The starting design is a nanobody that sits against a helical stretch and a neighboring strand of its target, the ADF-H domain of Drosophila melanogaster twinfilin.

Starting nanobody: QLQLVESGGGLVQAGGSMRLSCAASRNFDILVMGWHRQAPGKQRELVAKIFGGSTDYADSVKGRFTISRDNTKNTVYLQMNSLKVEDTAVYYCAAYLYDDYETYWGQGTQVTVSS

Target: EQLAKVFGKAKNGKFRVIKVSIENEQLSCGATAETKKDWERDYDKLIGPLLEKDVPCYILYRLDAKIPLGYSWLLISWTPDTASIRQKMVYASTKATLKTEFGSAYITEELHATTLDECTLEGYR

The two are predicted to dock like this:
């Protein structure tokens, strides 16, 4: 499914979390999961299973804090130390494009994570 | 209680293909579904898992096996191509629920690859 449609559905409340990957030098939806409970209960249940040990990705995670546009979002840049240097560079240089395509005003929190502990709710805090 | 029912196992010649299926007994909120296998005298190992469209494969099966999932039926599939004798094992379906920290297992289905 096209990434723009996924982003639109997410902003309308369909998805709690979007995994975004880079495929053939383009941003692609890698996975989604719907809202189950509040953002704190969903965090560890929905984020961890989406992360691959050696493969970078972006995670867009909807927080329940309201902003004029709807809800605020967290952007996690998952860049494990074990990923290739080329992938690390590609994900670092593509983050600005992702923020523009999703809508920078929706992203109120950012996290750069290289270890799984940083991607837990406790690590976020 | 969640029950997982595997099907599709059996005997196949090396180089052949086989498709495994696993259906959940009820409409539970299943986050992750996947397949593990256990060869005689070996520990159970992950083969493939799928969550929200994200897939993960053991290195030994990458490019040969494909996992897919029908969320409307809570059914997961494993397409196994270019089978090798080393793929011989009991294959177990696994599920991880939102409301539970336990992994649920099926009873297993035997896959035997003959040379």

Nothing here is measured: structures and effects on binding alike are computed. Residues are numbered sequentially along each chain, not by an antibody scheme.

All three binding loops take part. In CDR1, Asp29 forms a salt bridge with target Lys36, and Leu31 leans on target Lys45 and Leu46. In CDR2, Phe51 covers a nonpolar target patch of Ala33, Leu46, Pro49 and Leu50. CDR3 gathers Tyr96, Tyr98, Asp100 and Tyr101 around target Lys45. Each mutant is compared with the working design, the best so far.

Problem: What does Y101G do in CDR3?

Solution: Predicted affinity is much higher, and this becomes the working design. Glycine gives up the tyrosine's packing on target Lys45, while binder Tyr96 and Asp99 gain hydrogen bonds to that residue and Asp100 loses one. Glycine's flexibility may let the loop settle more comfortably.

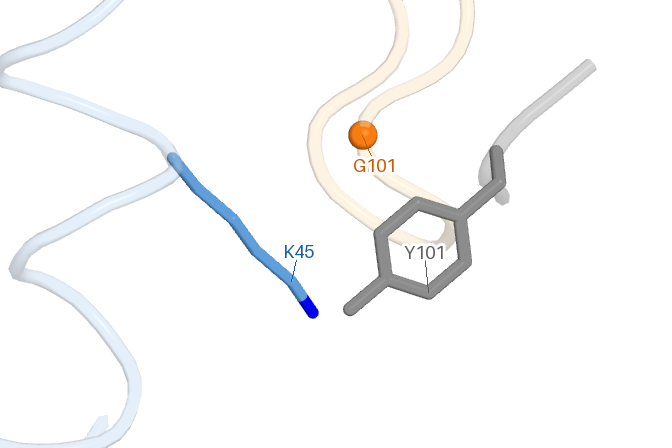
Y101G beside target Lys45, with the old side chain gray, the new residue orange and the target blue. Each close-up shows one of several predicted models, with close polar atoms joined by dashes; the text goes by what most predictions agree on, which may be fewer bonds.

Problem: How do D29E and L31I in CDR1 fare with F51Y in CDR2?

Solution: The trio is computed to be favorable and is carried forward. Glu29 keeps the salt bridge to target Lys36 and adds packing, while Ile31 stays on target Leu46. Tyr51 retains the ring's contacts, reaches target Thr32 and hydrogen-bonds to the backbone of target Leu46. This mutant alone cannot apportion the credit.

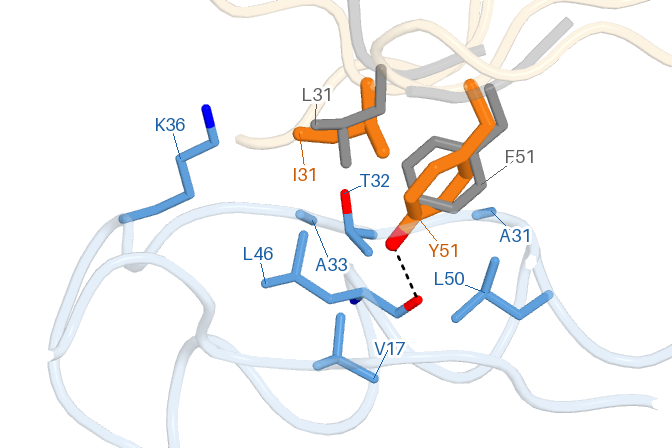
F51Y and L31I with target residues including Thr32, Leu46 and Leu50.

Problem: What happens with I31L alone in CDR1?

Solution: Predicted affinity is far lower. Ile31 rests on target Leu46, but with leucine the nanobody cannot be placed reliably. Isoleucine's branching near the backbone may suit this loop, although the starting design docks with leucine.

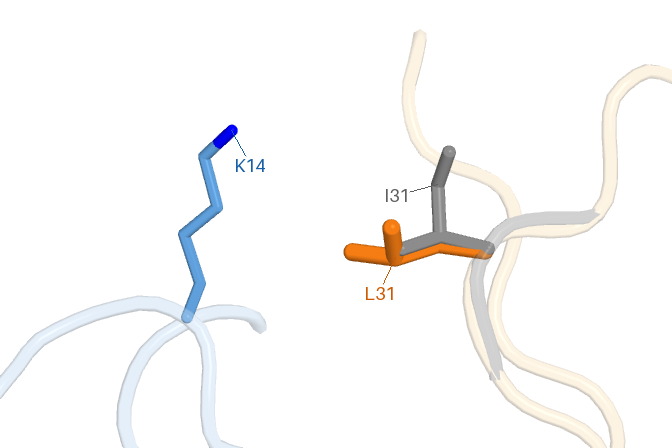
I31L on superimposed binders, near target Lys14.

Problem: What about K49Y in CDR2?

Solution: It is predicted to be strongly deleterious. Binder Lys49 only grazes target Pro49, yet the mutant has no dependable binding mode. A bulky ring might crowd the interface; the contacts do not settle it.

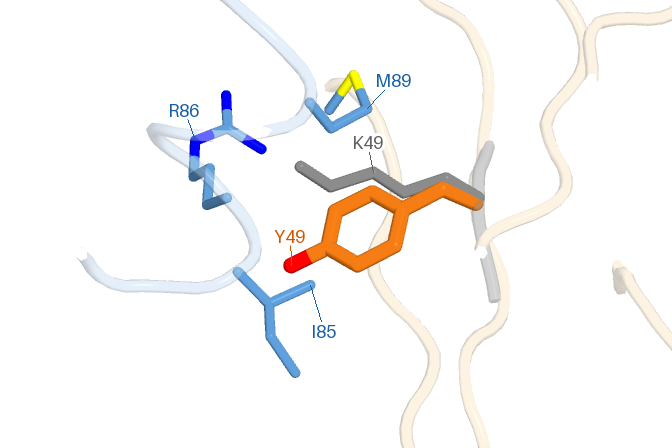
K49Y on superimposed binders, with target Ile85, Arg86 and Met89.

Problem: How does Y51F in CDR2 compare?

Solution: It comes out behind in the prediction. Phenylalanine still covers target Ala33, Pro49 and Leu50, but loses target Ala31, Thr32 and the hydrogen bond to Leu46. Only a hydroxyl differs, which suggests this patch suits a ring with a polar tip.

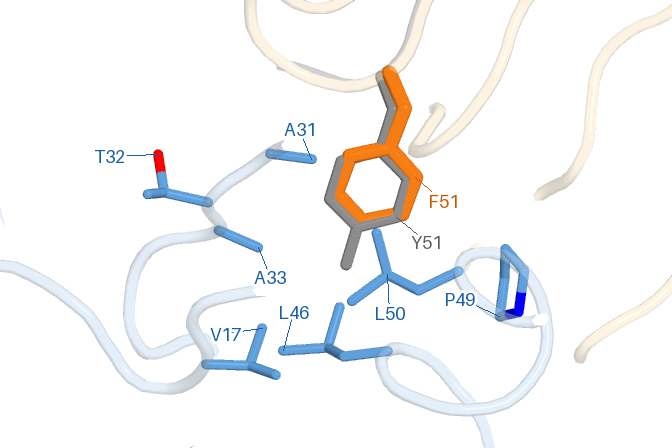
Y51F among target Ala31, Thr32, Ala33, Leu46, Pro49 and Leu50.

Problem: What follows from D100Y in CDR3?

Solution: The mutant badly underperforms in silico, and its placement is uncertain. Asp100 hardly meets target Lys45, so lost contacts explain little. The aspartate may instead support the loop's shape.

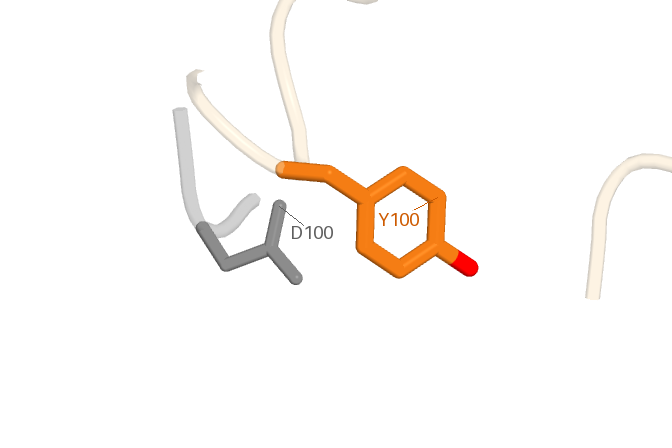
D100Y, with no target residue close enough to draw.

Problem: What if I31R, Y51N and Y98K change all three loops?

Solution: Predicted affinity falls sharply, and no convincing complex emerges. The mutations remove Ile31 and Tyr51 from the nonpolar patch, and Tyr98 from target Lys36, Lys37, Asp42 and Lys45. Lost packing and new positive charges near lysines could both contribute.

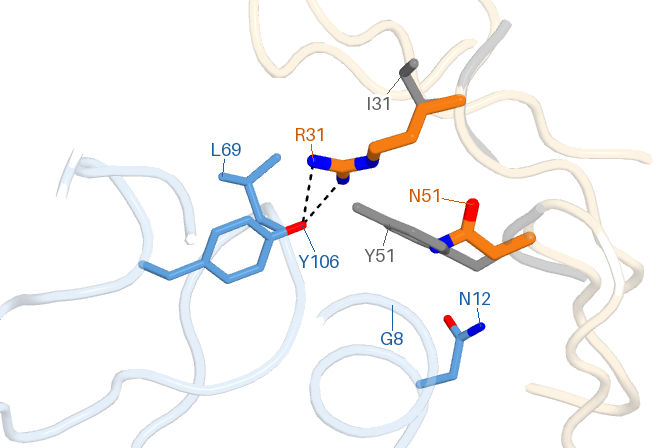
Y51N and I31R on superimposed binders, with target Gly8, Asn12, Leu69 and Tyr106.

Problem: How does E29Q in CDR1 combine with Y98D in CDR3?

Solution: The pair is computed to be highly unfavorable, leaving the docking unresolved. Neutral glutamine cannot keep the salt bridge to target Lys36. Aspartate might seem suited to the nearby lysines, but it lacks tyrosine's broad surface and could repel target Asp42, Tyr98's hydrogen-bond partner.

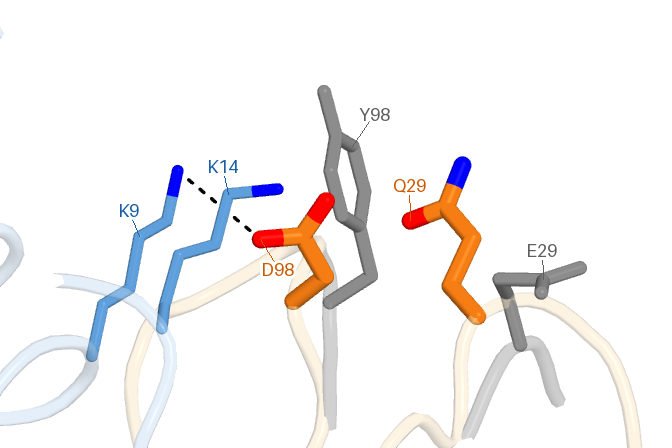
Y98D and E29Q on superimposed binders, with target Lys9 and Lys14.

Problem: What comes of restoring three starting residues with I31L, Y51F and G101Y?

Solution: This mutant lands far behind in the prediction. Leu31 and Tyr101 both press on target Lys45, but Phe51 lacks the hydrogen bond to target Leu46, and binder Val32 and Tyr96 leave target Pro49. The added contacts apparently do not compensate.

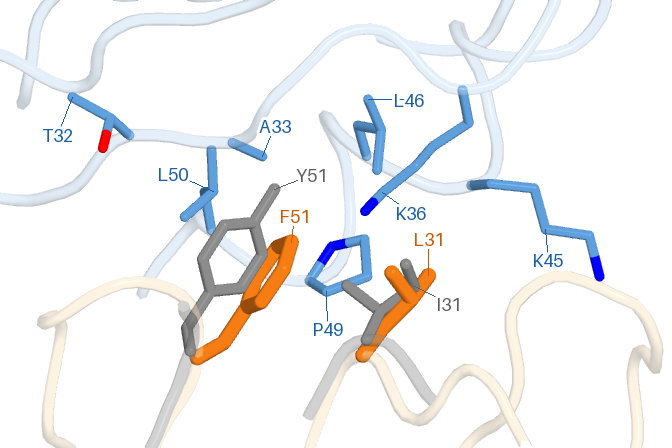
Y51F and I31L with target residues including Lys45, Leu46 and Pro49.

Problem: What do E29D in CDR1 and S54G in CDR2 do together?

Solution: Predicted affinity is much lower. Asp29 keeps the salt bridge to target Lys36, but Gly54 loses serine's packing and hydrogen bond at target Ala31, and binder Tyr51 slips off target Thr32 and Ala33. These losses may outweigh new bonds from binder Gly52 to target Thr32 and binder Asp56 to target Lys19.

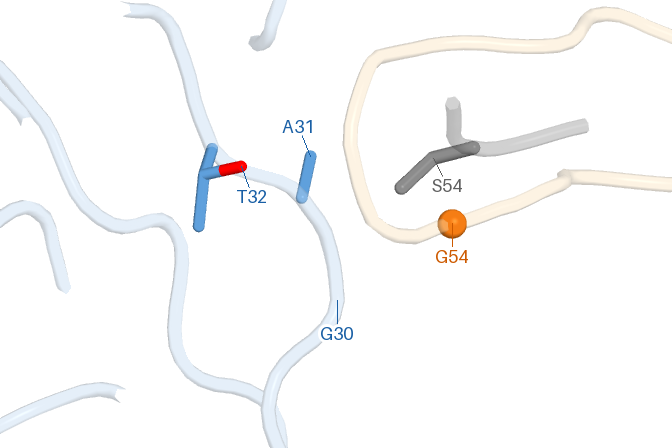
S54G beside target Gly30, Ala31 and Thr32.

Problem: And Y51F in CDR2 with G101A in CDR3?

Solution: Together they are predicted to be strongly deleterious. Phe51 holds only target Ala31 and Leu50, while binder Ile31 and Val32 lose their helix contacts. Ala101, like glycine, just brushes target Lys45. The drop exceeds that of Y51F alone, suggesting that even a methyl group at 101 has a cost here.

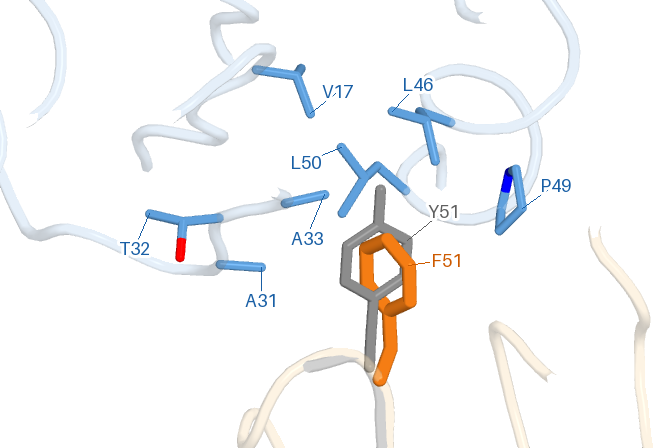
Y51F with target residues including Ala31, Leu46, Pro49 and Leu50.

Problem: How does CDR2 respond to S54G with D56Y?

Solution: The mutant slightly outperforms in silico and becomes the working design. Asp56 sits near the like charge of target Glu52, whereas Tyr56 lies against that loop residue and target Val55. Target Glu52 also gains a salt bridge from binder Lys49 and a hydrogen bond from Tyr51. Relieving the repulsion plausibly offsets the loss of Ser54's bond to target Ala31 and some Tyr51 packing.

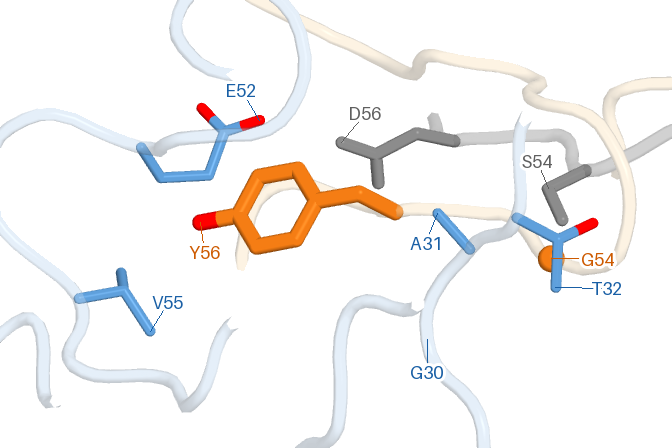
S54G and D56Y with target Gly30, Ala31, Thr32, Glu52 and Val55.

Problem: What is the effect of I31L and V32I in CDR1 plus G101F in CDR3?

Solution: The set is computed to be very unfavorable, with no trustworthy placement. Ile31 contacts target Leu46, while Val32 and Gly101 only skim the helix. Earlier mutants cast suspicion on Leu31 and on bulk at 101, but no mutation is isolated here.

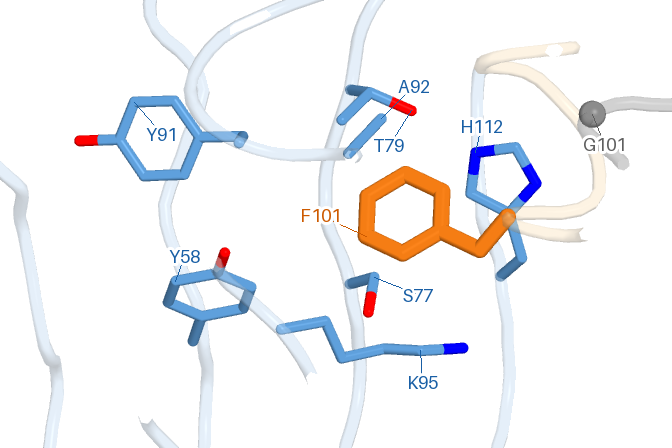
G101F on superimposed binders, with target residues including Tyr58, Tyr91 and Lys95.

Problem: Where does Y96L in CDR3 leave the design?

Solution: It ends up far behind in the prediction. Leucine still touches target Pro49 but loses tyrosine's packing on target Lys45 and the hydrogen bond to its backbone. Binder Asp99 also lets go of that lysine. The site seems to need tyrosine's reach and hydroxyl.

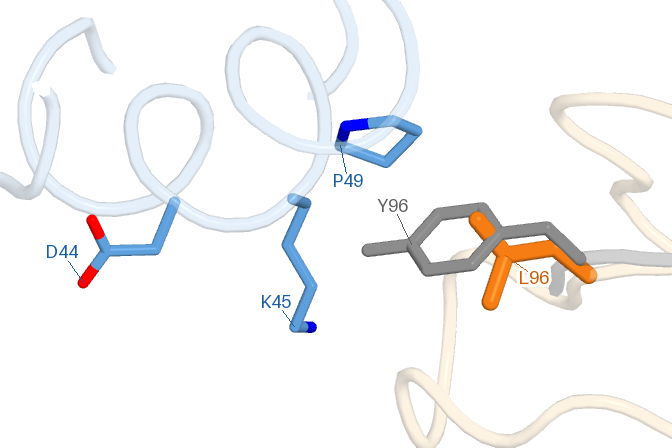
Y96L with target Asp44, Lys45 and Pro49.

Problem: What does G53H bring to CDR2?

Solution: Predicted affinity is lower. Gly53 lies lightly along the target strand, whereas histidine contacts target Glu1 and Thr32 and bonds to the latter's backbone. Binder Gly52, however, loses its own hydrogen bonds to Thr32, apparently a poor exchange.

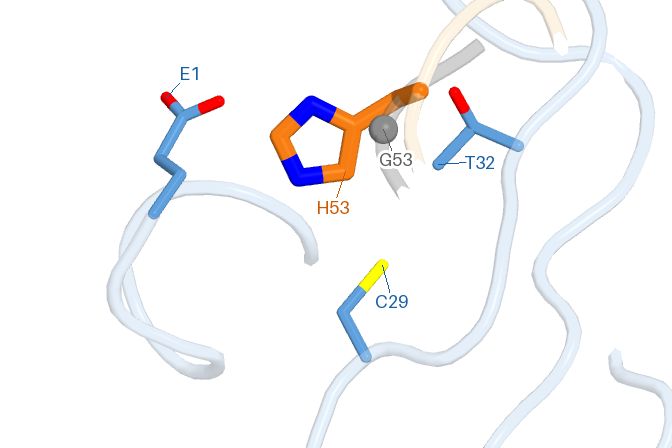
G53H with target Glu1, Cys29 and Thr32.

Problem: How does E29D in CDR1 fare alone?

Solution: It is predicted to be neutral, and the working design keeps Glu29. The shorter aspartate loses packing on target Lys36 but preserves the salt bridge, so charge seems to matter more than length.

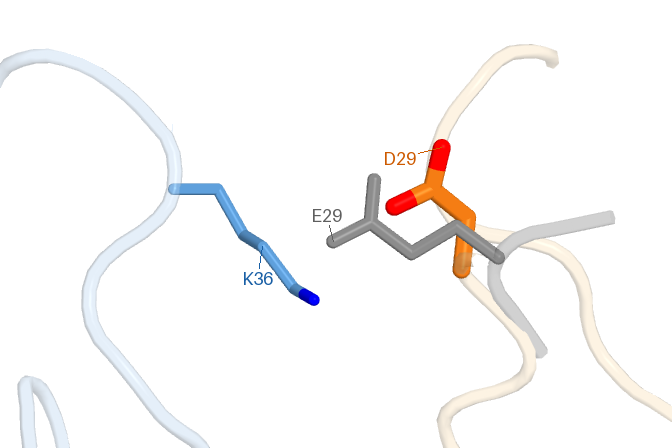
E29D beside target Lys36.

The best design overall carries D29E, L31I, F51Y, S54G, D56Y and Y101G. Its predicted affinity is far higher than the starting design's, and its interface is modelled with confidence.

Final nanobody: QLQLVESGGGLVQAGGSMRLSCAASRNFEIIVMGWHRQAPGKQRELVAKIYGGGTYYADSVKGRFTISRDNTKNTVYLQMNSLKVEDTAVYYCAAYLYDDGETYWGQGTQVTVSS

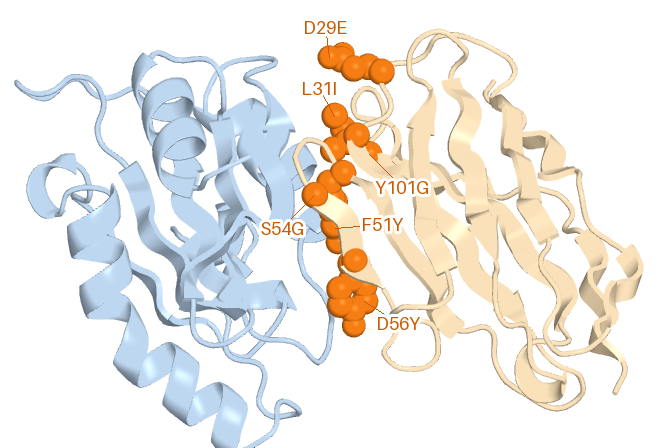
The final complex, with the target pale blue, the binder pale orange and side chains that differ from the start as orange spheres.

The predictions favor a binder that meets this target with tyrosines, whose rings pack while their hydroxyls can hydrogen-bond. Tyr96 and Tyr98 surround target Lys45, with Tyr98 also bonding to target Asp42, although Tyr98 is never mutated alone. Tyr51 covers target Ala31 and Leu50, and joins binder Lys49 and Tyr56 around target Glu52. In CDR1, the predictions favor either acidic residue at 29, facing target Lys36, and isoleucine at 31, against target Leu46.

They also favor glycine at binder positions 53 and 101, probably for loop fit. They argue against leucine at 31 or 96, phenylalanine at 51, tyrosine at 49 or 100 and, more tentatively, an acid at 56 beside target Glu52. A residue that scarcely touches this target is not necessarily a free place to add bulk.